# A nanobody against a Mesorhizobium 3'-kinase

The binder covers a mostly helical surface on a 3'-kinase from an unclassified Mesorhizobium. One part of this surface mixes acidic side chains with small nonpolar ones, and the other lies at the C-terminal end of the target sequence, which may represent a single domain. All structures and outcomes here come from computation, not from measurements of binding.

Target sequence: MLGDPGFDAANMFYNPLDRDALCLDPERIAHMAEVFATTLKQTPAAMLDHAIAYGCLSAAWHHEDDNAVEENRELSIAAAIRTVRATF

Starting nanobody: QVQLQESGGGLVQPGGSLRLSCAASGSILRFSFMGWYRQPPGKQREWVATILRNGIIEYADSVKGRFAISRDNAKNTVYLQMNDLKPEDTAVYYCNAYRRSRSSWGQGTQVTVSS

Here is the predicted structure of the unmutated complex.
């Protein structure tokens, strides 16, 4: 998305595609949020909020395309991010 | 920086159980979360389980239903109860505690599941 670097960084929380355990890892989620926040001059909470929003939007697109596996993946990762968000 | 000391590892047969302990040198209430990671032989360290300050618990899919994380805040200790152990659970297990861009790691305890 143009003009919102937080949205561009949000995608990174959902990668790599072949390593779901990494994307669900709370220490990685927290660390990425803090690194991206420093780089983008935002708060870690804001970075996590962007990542949650990105995942929900991506899941909705997958739902419209009947990609249930990817929809469920995005929702699972978004839920893990929301859990970590509650500690910020 | 807090020091973390794991214990409870050992050699166990498939189907067996072990309980790991992670004793912290200070209050664990200051951390956003604590958890367990493992490094199988020749592989990168991978996440196993986490308990957050608010009490929420998360598990990696590979251990869900077999492992249980818990903590005793008064003893500044986090536990990992491992049941129905399988050869693929063989690894060095590390305790982790996270606070504000900083992870603290223990030295690790070896778990070997072999007949």
């Amino acid at each position: 998305m143009l003009g919102d670097p937080g949205f561009d960084a949000a995608n990174m929380f959902y990668n790599p595609l072949d390593r779901d355990a990494l994307c669900l890892d709370p220490e990685r989620i927290a660390h990425m949020a803090e690194v991206f926040a420093t780089t983008l001059k935002q708060t870690p909470a804001a970075m996590l909020d962007h990542a949650i929003a990105y995942g929900c939007l991506s899941a909705a697109w997958h739902h419209e395309d009947d990609n249930a596996v990817e929809e469920n993946r995005e929702l699972s990762i978004a839920a893990a991010i929301r859990t970590v968000r509650a500690t910020f | 920086q807090v020091q973390l000391q794991e214990s409870g590892g050992g050699l166990v047969q498939p189907g067996g159980s072990l309980r790991l302990s992670c004793a912290a040198s200070g209050s664990i209430l200051r951390f956003s979360f604590m958890g367990w990671y493992r490094q199988p032989p020749g592989k990168q360290r991978e996440w196993v389980a986490t308990i957050l300050r608010n009490g929420i618990i998360e598990y990696a899919d590979s251990v869900k239903g077999r492992f249980a994380i818990s903590r005793d805040n008064a003893k500044n200790t986090v536990y990992l109860q491992m049941n129905d152990l399988k050869p693929e659970d063989t690894a060095v297990y590390y305790c982790n505690a996270y606070r504000r861009s900083r992870s603290s790691w223990g030295q690790g305890t070896q778990v070997t599941v072999s007949s």

Numbering runs sequentially along each chain, without an antibody scheme. At the start, the binder's framework residues Y37 and W47, with F33 in CDR1 and T50 in CDR2, cover the target's L24 to A30. The binder's L52 and E58, also in CDR2, meet the target's T83, while CDR3 lies along the helix carrying E27, H31 and E34. Each candidate is compared with the parent sequence, the best design so far.

## T50D, E58K and Y98R

Together, T50D, E58K and Y98R seem to hurt predicted binding badly. In the parent, the binder's T50 rests on the target's P26, E58 hydrogen-bonds to the target's T83, and Y98 lies against its A30, H31 and E34. The candidate has no reliable pose, so its contacts are unknown and no single change can be blamed.

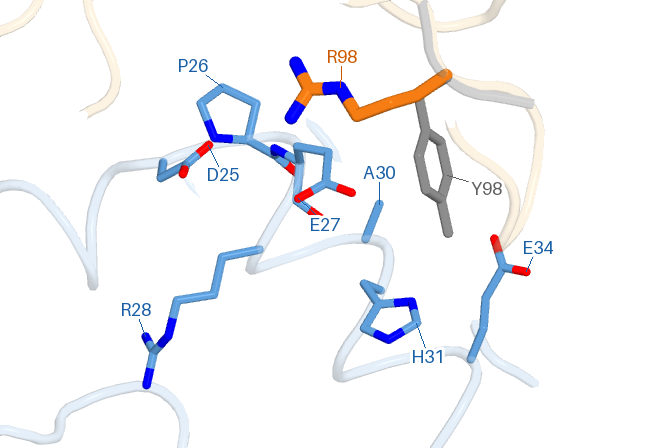
Y98R, with the variant laid onto the earlier pose near target residues D25 to R28, A30, H31 and E34, showing the old side chain in gray, the new in orange and the target in blue. These views use one predicted model apiece and draw its polar contacts as dashes; the description keeps to bonds found in a majority of the models.

## Y98F

Due to Y98F, the predicted interaction is severely undermined. In CDR3, the tyrosine hydrogen-bonds to the target's E34 and the backbone of A30. Phenylalanine keeps the ring but drops the hydroxyl, and no convincing pose emerges. A purely hydrocarbon ring may suit this partly polar site poorly.

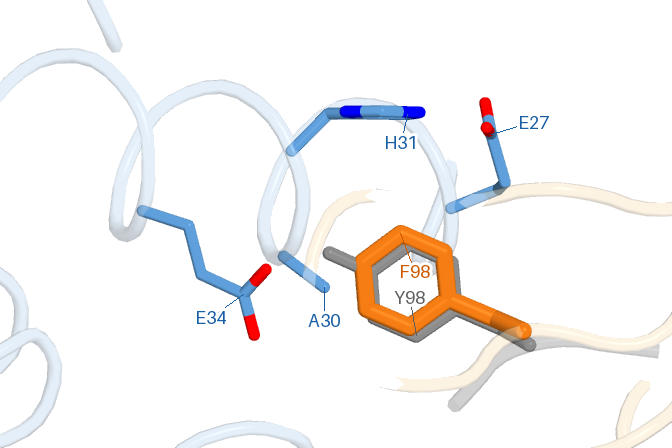
Y98F with target residues E27, A30, H31 and E34.

## S32R

The S32R variant, set against the parent sequence, is predicted to bind much more strongly. The CDR1 serine only grazes the target's T87. Arginine hydrogen-bonds to that residue's backbone and lies against both T87 and F88, so its reach probably secures the target's C-terminal end. The binder's Y98 also gains a hydrogen bond to the target's H31 backbone. S32R is carried forward.

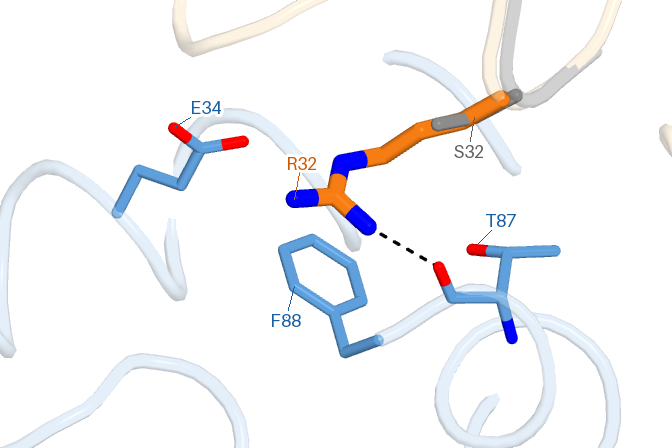
S32R with target residues E34, T87 and F88.

## N96R

Once N96R is introduced, the modelled interaction weakens sharply. The CDR3 asparagine hardly meets the target's E27, whereas arginine presses against it and forms a salt bridge. However, the binder's Y98 stops packing against the target's E34. The long side chain may disturb its neighbours at a cost that the charge pair cannot repay.

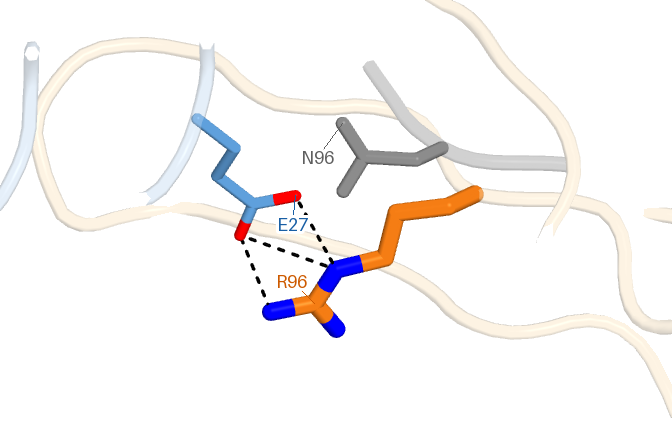
N96R with target residue E27.

## R100K

The R100K change seems to do essentially nothing to predicted binding. At this CDR3 position, arginine and lysine alike only brush the target's E34. The swap preserves both the positive charge and the marginal contact, and the parent keeps R100.

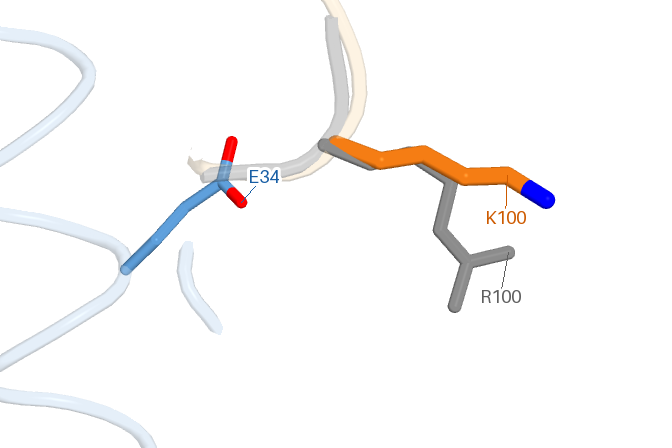
R100K with target residue E34.

## L52E

Due to L52E, the computed interaction is badly undermined. The CDR2 leucine sits against the target's T83 and T87, and with glutamate the complex cannot be placed with confidence. Threonines offer methyl groups for nonpolar packing, and burying a carboxylate against them would probably be costly.

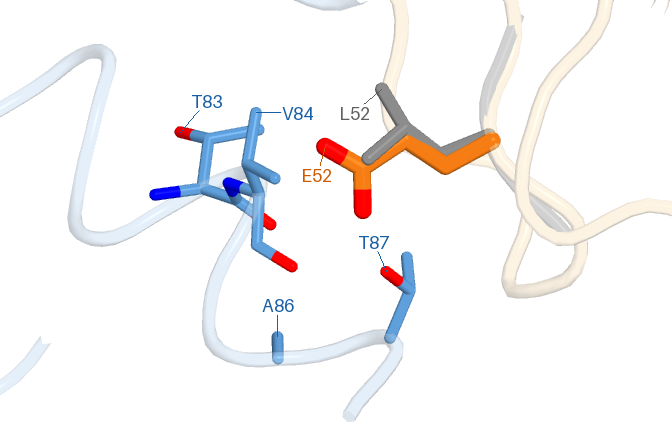
L52E, with the variant laid onto the earlier pose, beside target residues T83, V84, A86 and T87.

## R100D

Set against the parent sequence, the R100D variant is predicted to be a stronger binder. Aspartate, like the arginine before it, has only a glancing contact with the target's E34. The contacts do not explain the gain, and charge pairing alone would suggest the opposite result. R100D joins S32R in the parent sequence.

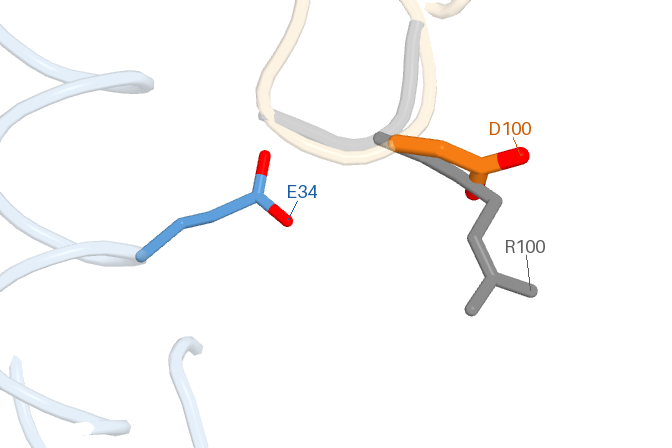
R100D with target residue E34.

## S101L

Once S101L is introduced, the predicted interaction weakens. The CDR3 serine hydrogen-bonds to the target's E34 through both side chain and backbone. Leucine keeps only the backbone bond, while extending its packing to the target's H31 and V35. The binder's D100 now sits close to the like-charged E34, and its R53 loses a hydrogen bond to the target's T87 backbone. These costs may outweigh the added packing.

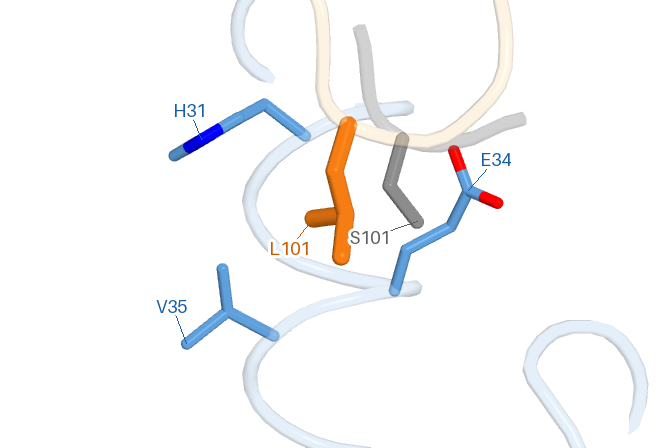
S101L with target residues H31, E34 and V35.

## D100L

The D100L change seems to hurt predicted binding. Leucine remains at the fringe of the target's E34, just as aspartate does, so contacts again offer no explanation. Aspartate's advantage over the other residues tried here might lie in how it shapes CDR3, and it stays in the parent.

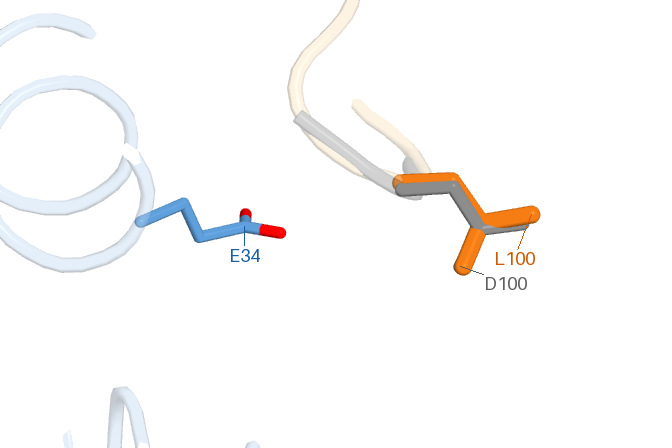
D100L with target residue E34.

## R32A, T50L and S101D

Due to R32A, T50L and S101D together, the modelled interaction is heavily undermined. Alanine gives up the arginine's hold on the target's T87 and F88, while leucine rests on its P26 as threonine did. Aspartate hydrogen-bonds to the target's H31 but loses serine's bonds to E34, placing one acid against another. The binder's R53 and E58 also lose hydrogen bonds. Shortening residue 32 is a plausible cause, given the S32R result, but this candidate does not isolate it.

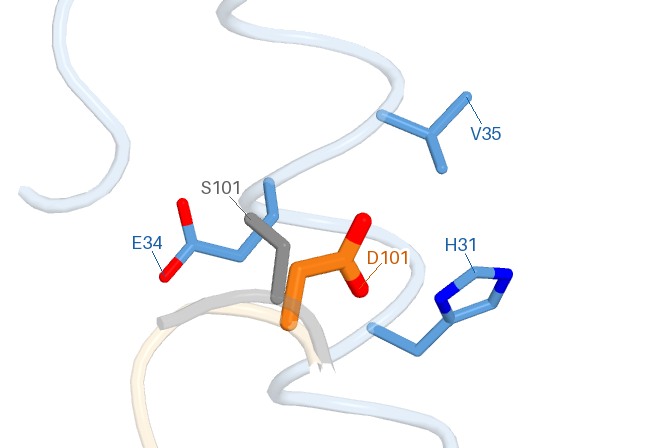
S101D with target residues H31, E34 and V35.

## R32N

The R32N variant is predicted to bind about as well as the parent sequence. Asparagine no longer reaches the target's F88, but hydrogen-bonds to both the backbone and side chain of T87. Elsewhere, the binder's Y37 and W105 gain contact with the target's E27, while its E58 leaves T83. This suggests that engaging T87 matters more than positive charge. The parent retains R32.

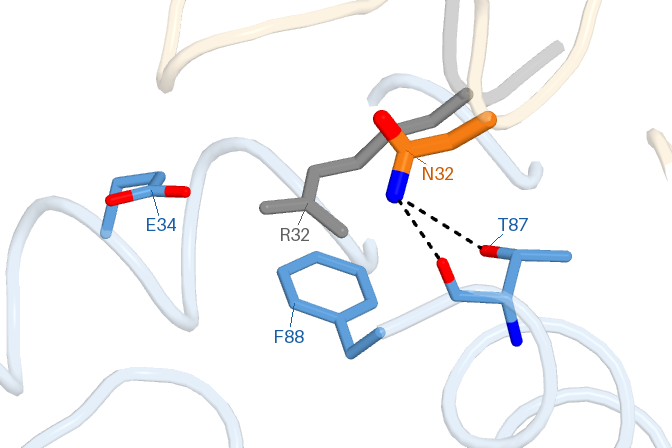
R32N with target residues E34, T87 and F88.

## R32K, N96V and Y98W

Once R32K, N96V and Y98W are introduced, the predicted interaction weakens greatly. They replace the arginine holding the target's T87 and F88, the asparagine near its E27, and the tyrosine spanning E27 to E34. No dependable pose results, and the effects of the changes cannot be separated here.

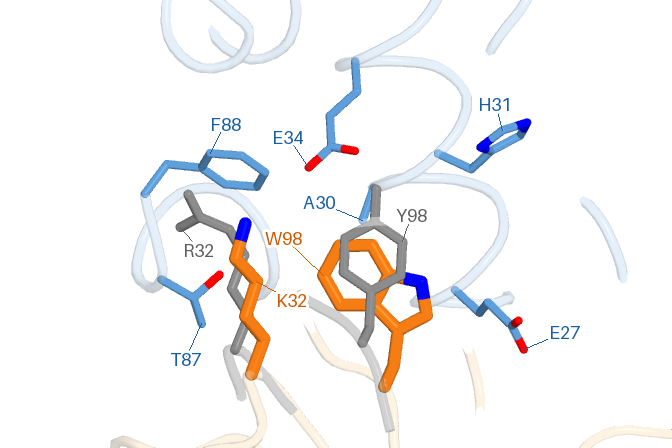
Y98W and R32K with target residues E27, A30, H31, E34, T87 and F88.

## Y98W

On its own, the Y98W change seems to leave predicted binding about the same. Tryptophan covers the target's E27, A30, H31 and E34 as tyrosine does, but without tyrosine's hydrogen bonds. The binder's Y37 and W105 gain contact with the target's E27, while E58 loses its contact and S101 a hydrogen bond.

The hydroxyl is therefore not indispensable, and a broader ring may compensate where phenylalanine, in an earlier parent, does not. The preceding candidate's loss probably involves R32K, N96V or the combination. Y98 stays.

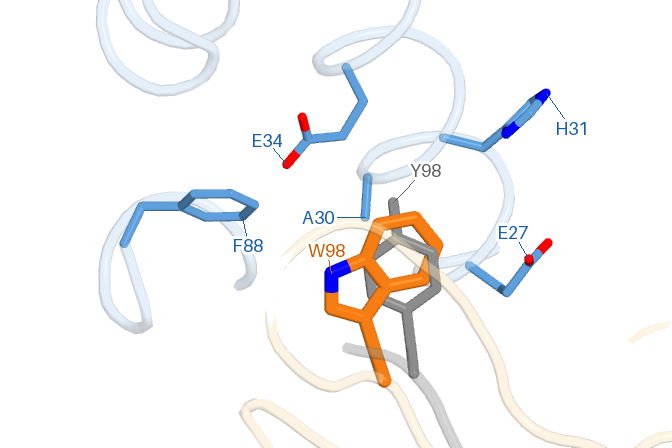
Y98W with target residues E27, A30, H31, E34 and F88.

## N96K

Due to N96K, the computed interaction is undermined. Lysine turns asparagine's faint contact into a salt bridge with the target's E27. Although the binder gains packing on the target's P26 and V84, its Y98 and S101 stop packing against E34, and R53 loses its bond to the T87 backbone. As with arginine, reaching E27 from here appears to pull CDR3 out of its preferred fit.

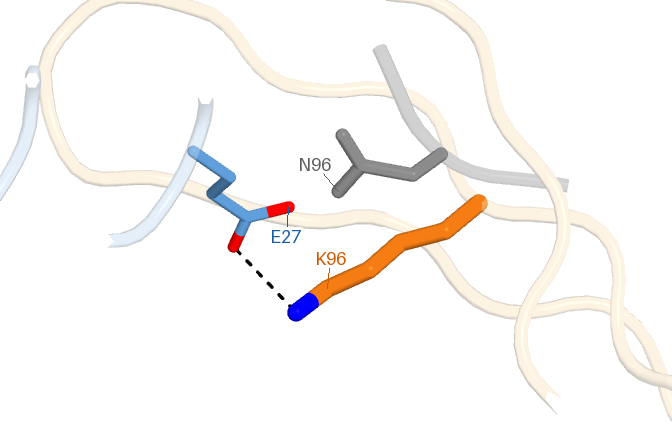
N96K with target residue E27.

## T50W

The T50W variant, set against the parent sequence, is expected to bind far more weakly. Threonine contacts the target's P26, and tryptophan extends to T83 and V84 as well. Yet the binder's W47 leaves the target's L24, and its R53 and E58 lose hydrogen bonds to T87 and T83. The bulky ring probably wedges the surrounding surfaces out of position.

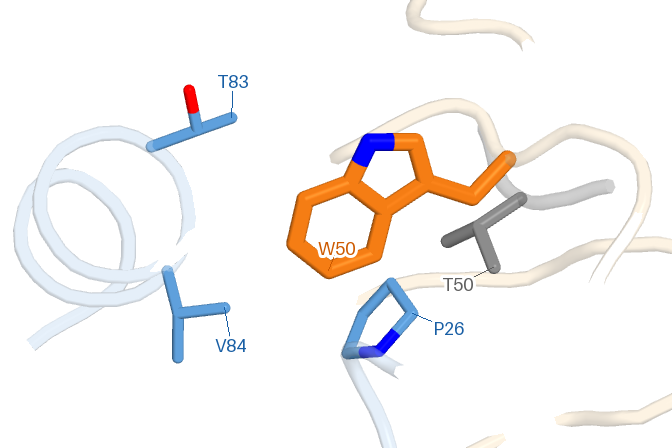
T50W with target residues P26, T83 and V84.

## Y98Q

Once Y98Q is introduced, the modelled interaction weakens drastically. Glutamine can form hydrogen bonds, but lacks the flat face that tyrosine lays across the target's E27, A30, H31 and E34, and the candidate has no trustworthy pose. Taken with phenylalanine and tryptophan, this suggests that the site needs a large ring with some polar character.

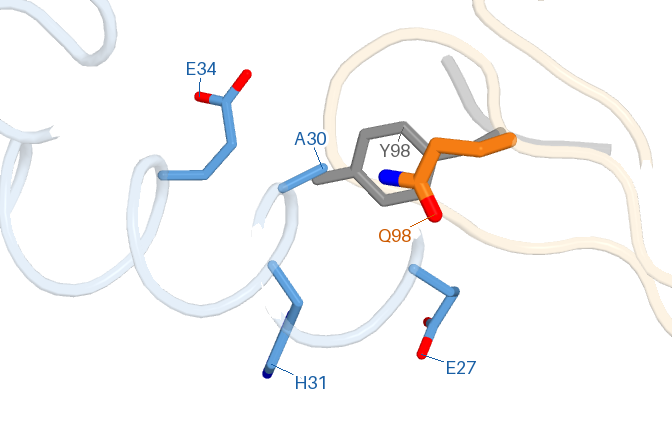
Y98Q with target residues E27, A30, H31 and E34.

## L52Y, E58S and S101I

The L52Y, E58S and S101I changes together seem to help predicted binding. Tyrosine keeps leucine's contact with the target's T83 and trades T87 for P26 and V84, bridging the two parts of the surface. Serine gives up glutamate's bond to T83 and only skims P26, perhaps leaving room for the ring.

Isoleucine lies against the target's E34 and V35, and its backbone hydrogen-bonds to H31 and E34. The binder's Y37 and W105 also gain contacts with the target's E27. No change is isolated, so isoleucine cannot be credited with succeeding where leucine falls short. All three are kept.

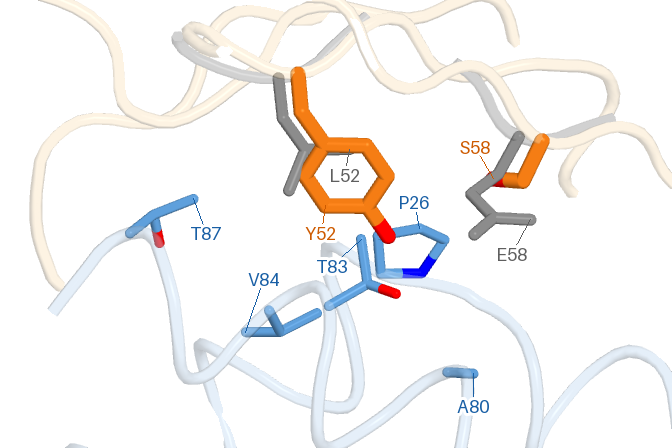
L52Y and E58S with target residues P26, A80, T83, V84 and T87.

## What the target wants from a binder

The best design overall carries S32R, L52Y, E58S, R100D and S101I. It has a confidently modelled interface and is predicted to bind much better than the starting nanobody.

Final nanobody: QVQLQESGGGLVQPGGSLRLSCAASGSILRFRFMGWYRQPPGKQREWVATIYRNGIISYADSVKGRFAISRDNAKNTVYLQMNDLKPEDTAVYYCNAYRDIRSSWGQGTQVTVSS

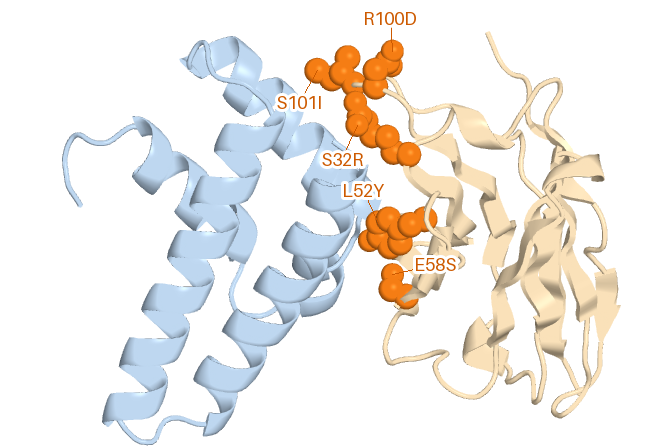
The whole final complex, with the target pale blue, the binder pale orange and side chains that differ from the start as orange spheres.

The predictions favor a binder that holds both parts of this surface. At the target's T87, they favor a side chain at binder position 32 that can bond to the backbone, either arginine or asparagine. Near the target's T83, position 52 suits a nonpolar or aromatic residue: leucine, or tyrosine in the company of S58 and I101.

Along the target's E27 to E34, the predictions favor tyrosine or tryptophan at binder position 98, with the backbone of position 101 bonding to E34. Aspartate is preferred at 100, for reasons the contacts leave open. The binder's F33, Y37 and W47 cover the target's L24 to A30 in both the starting and final designs, though they are never varied.

The predictions disfavor glutamate at binder position 52, phenylalanine or glutamine at 98, and leucine alone at 101. They also favor keeping the compact T50 over tryptophan, and N96 over long basic residues. On this target, a new salt bridge or extra packing appears to be a poor trade when it displaces contacts already in place.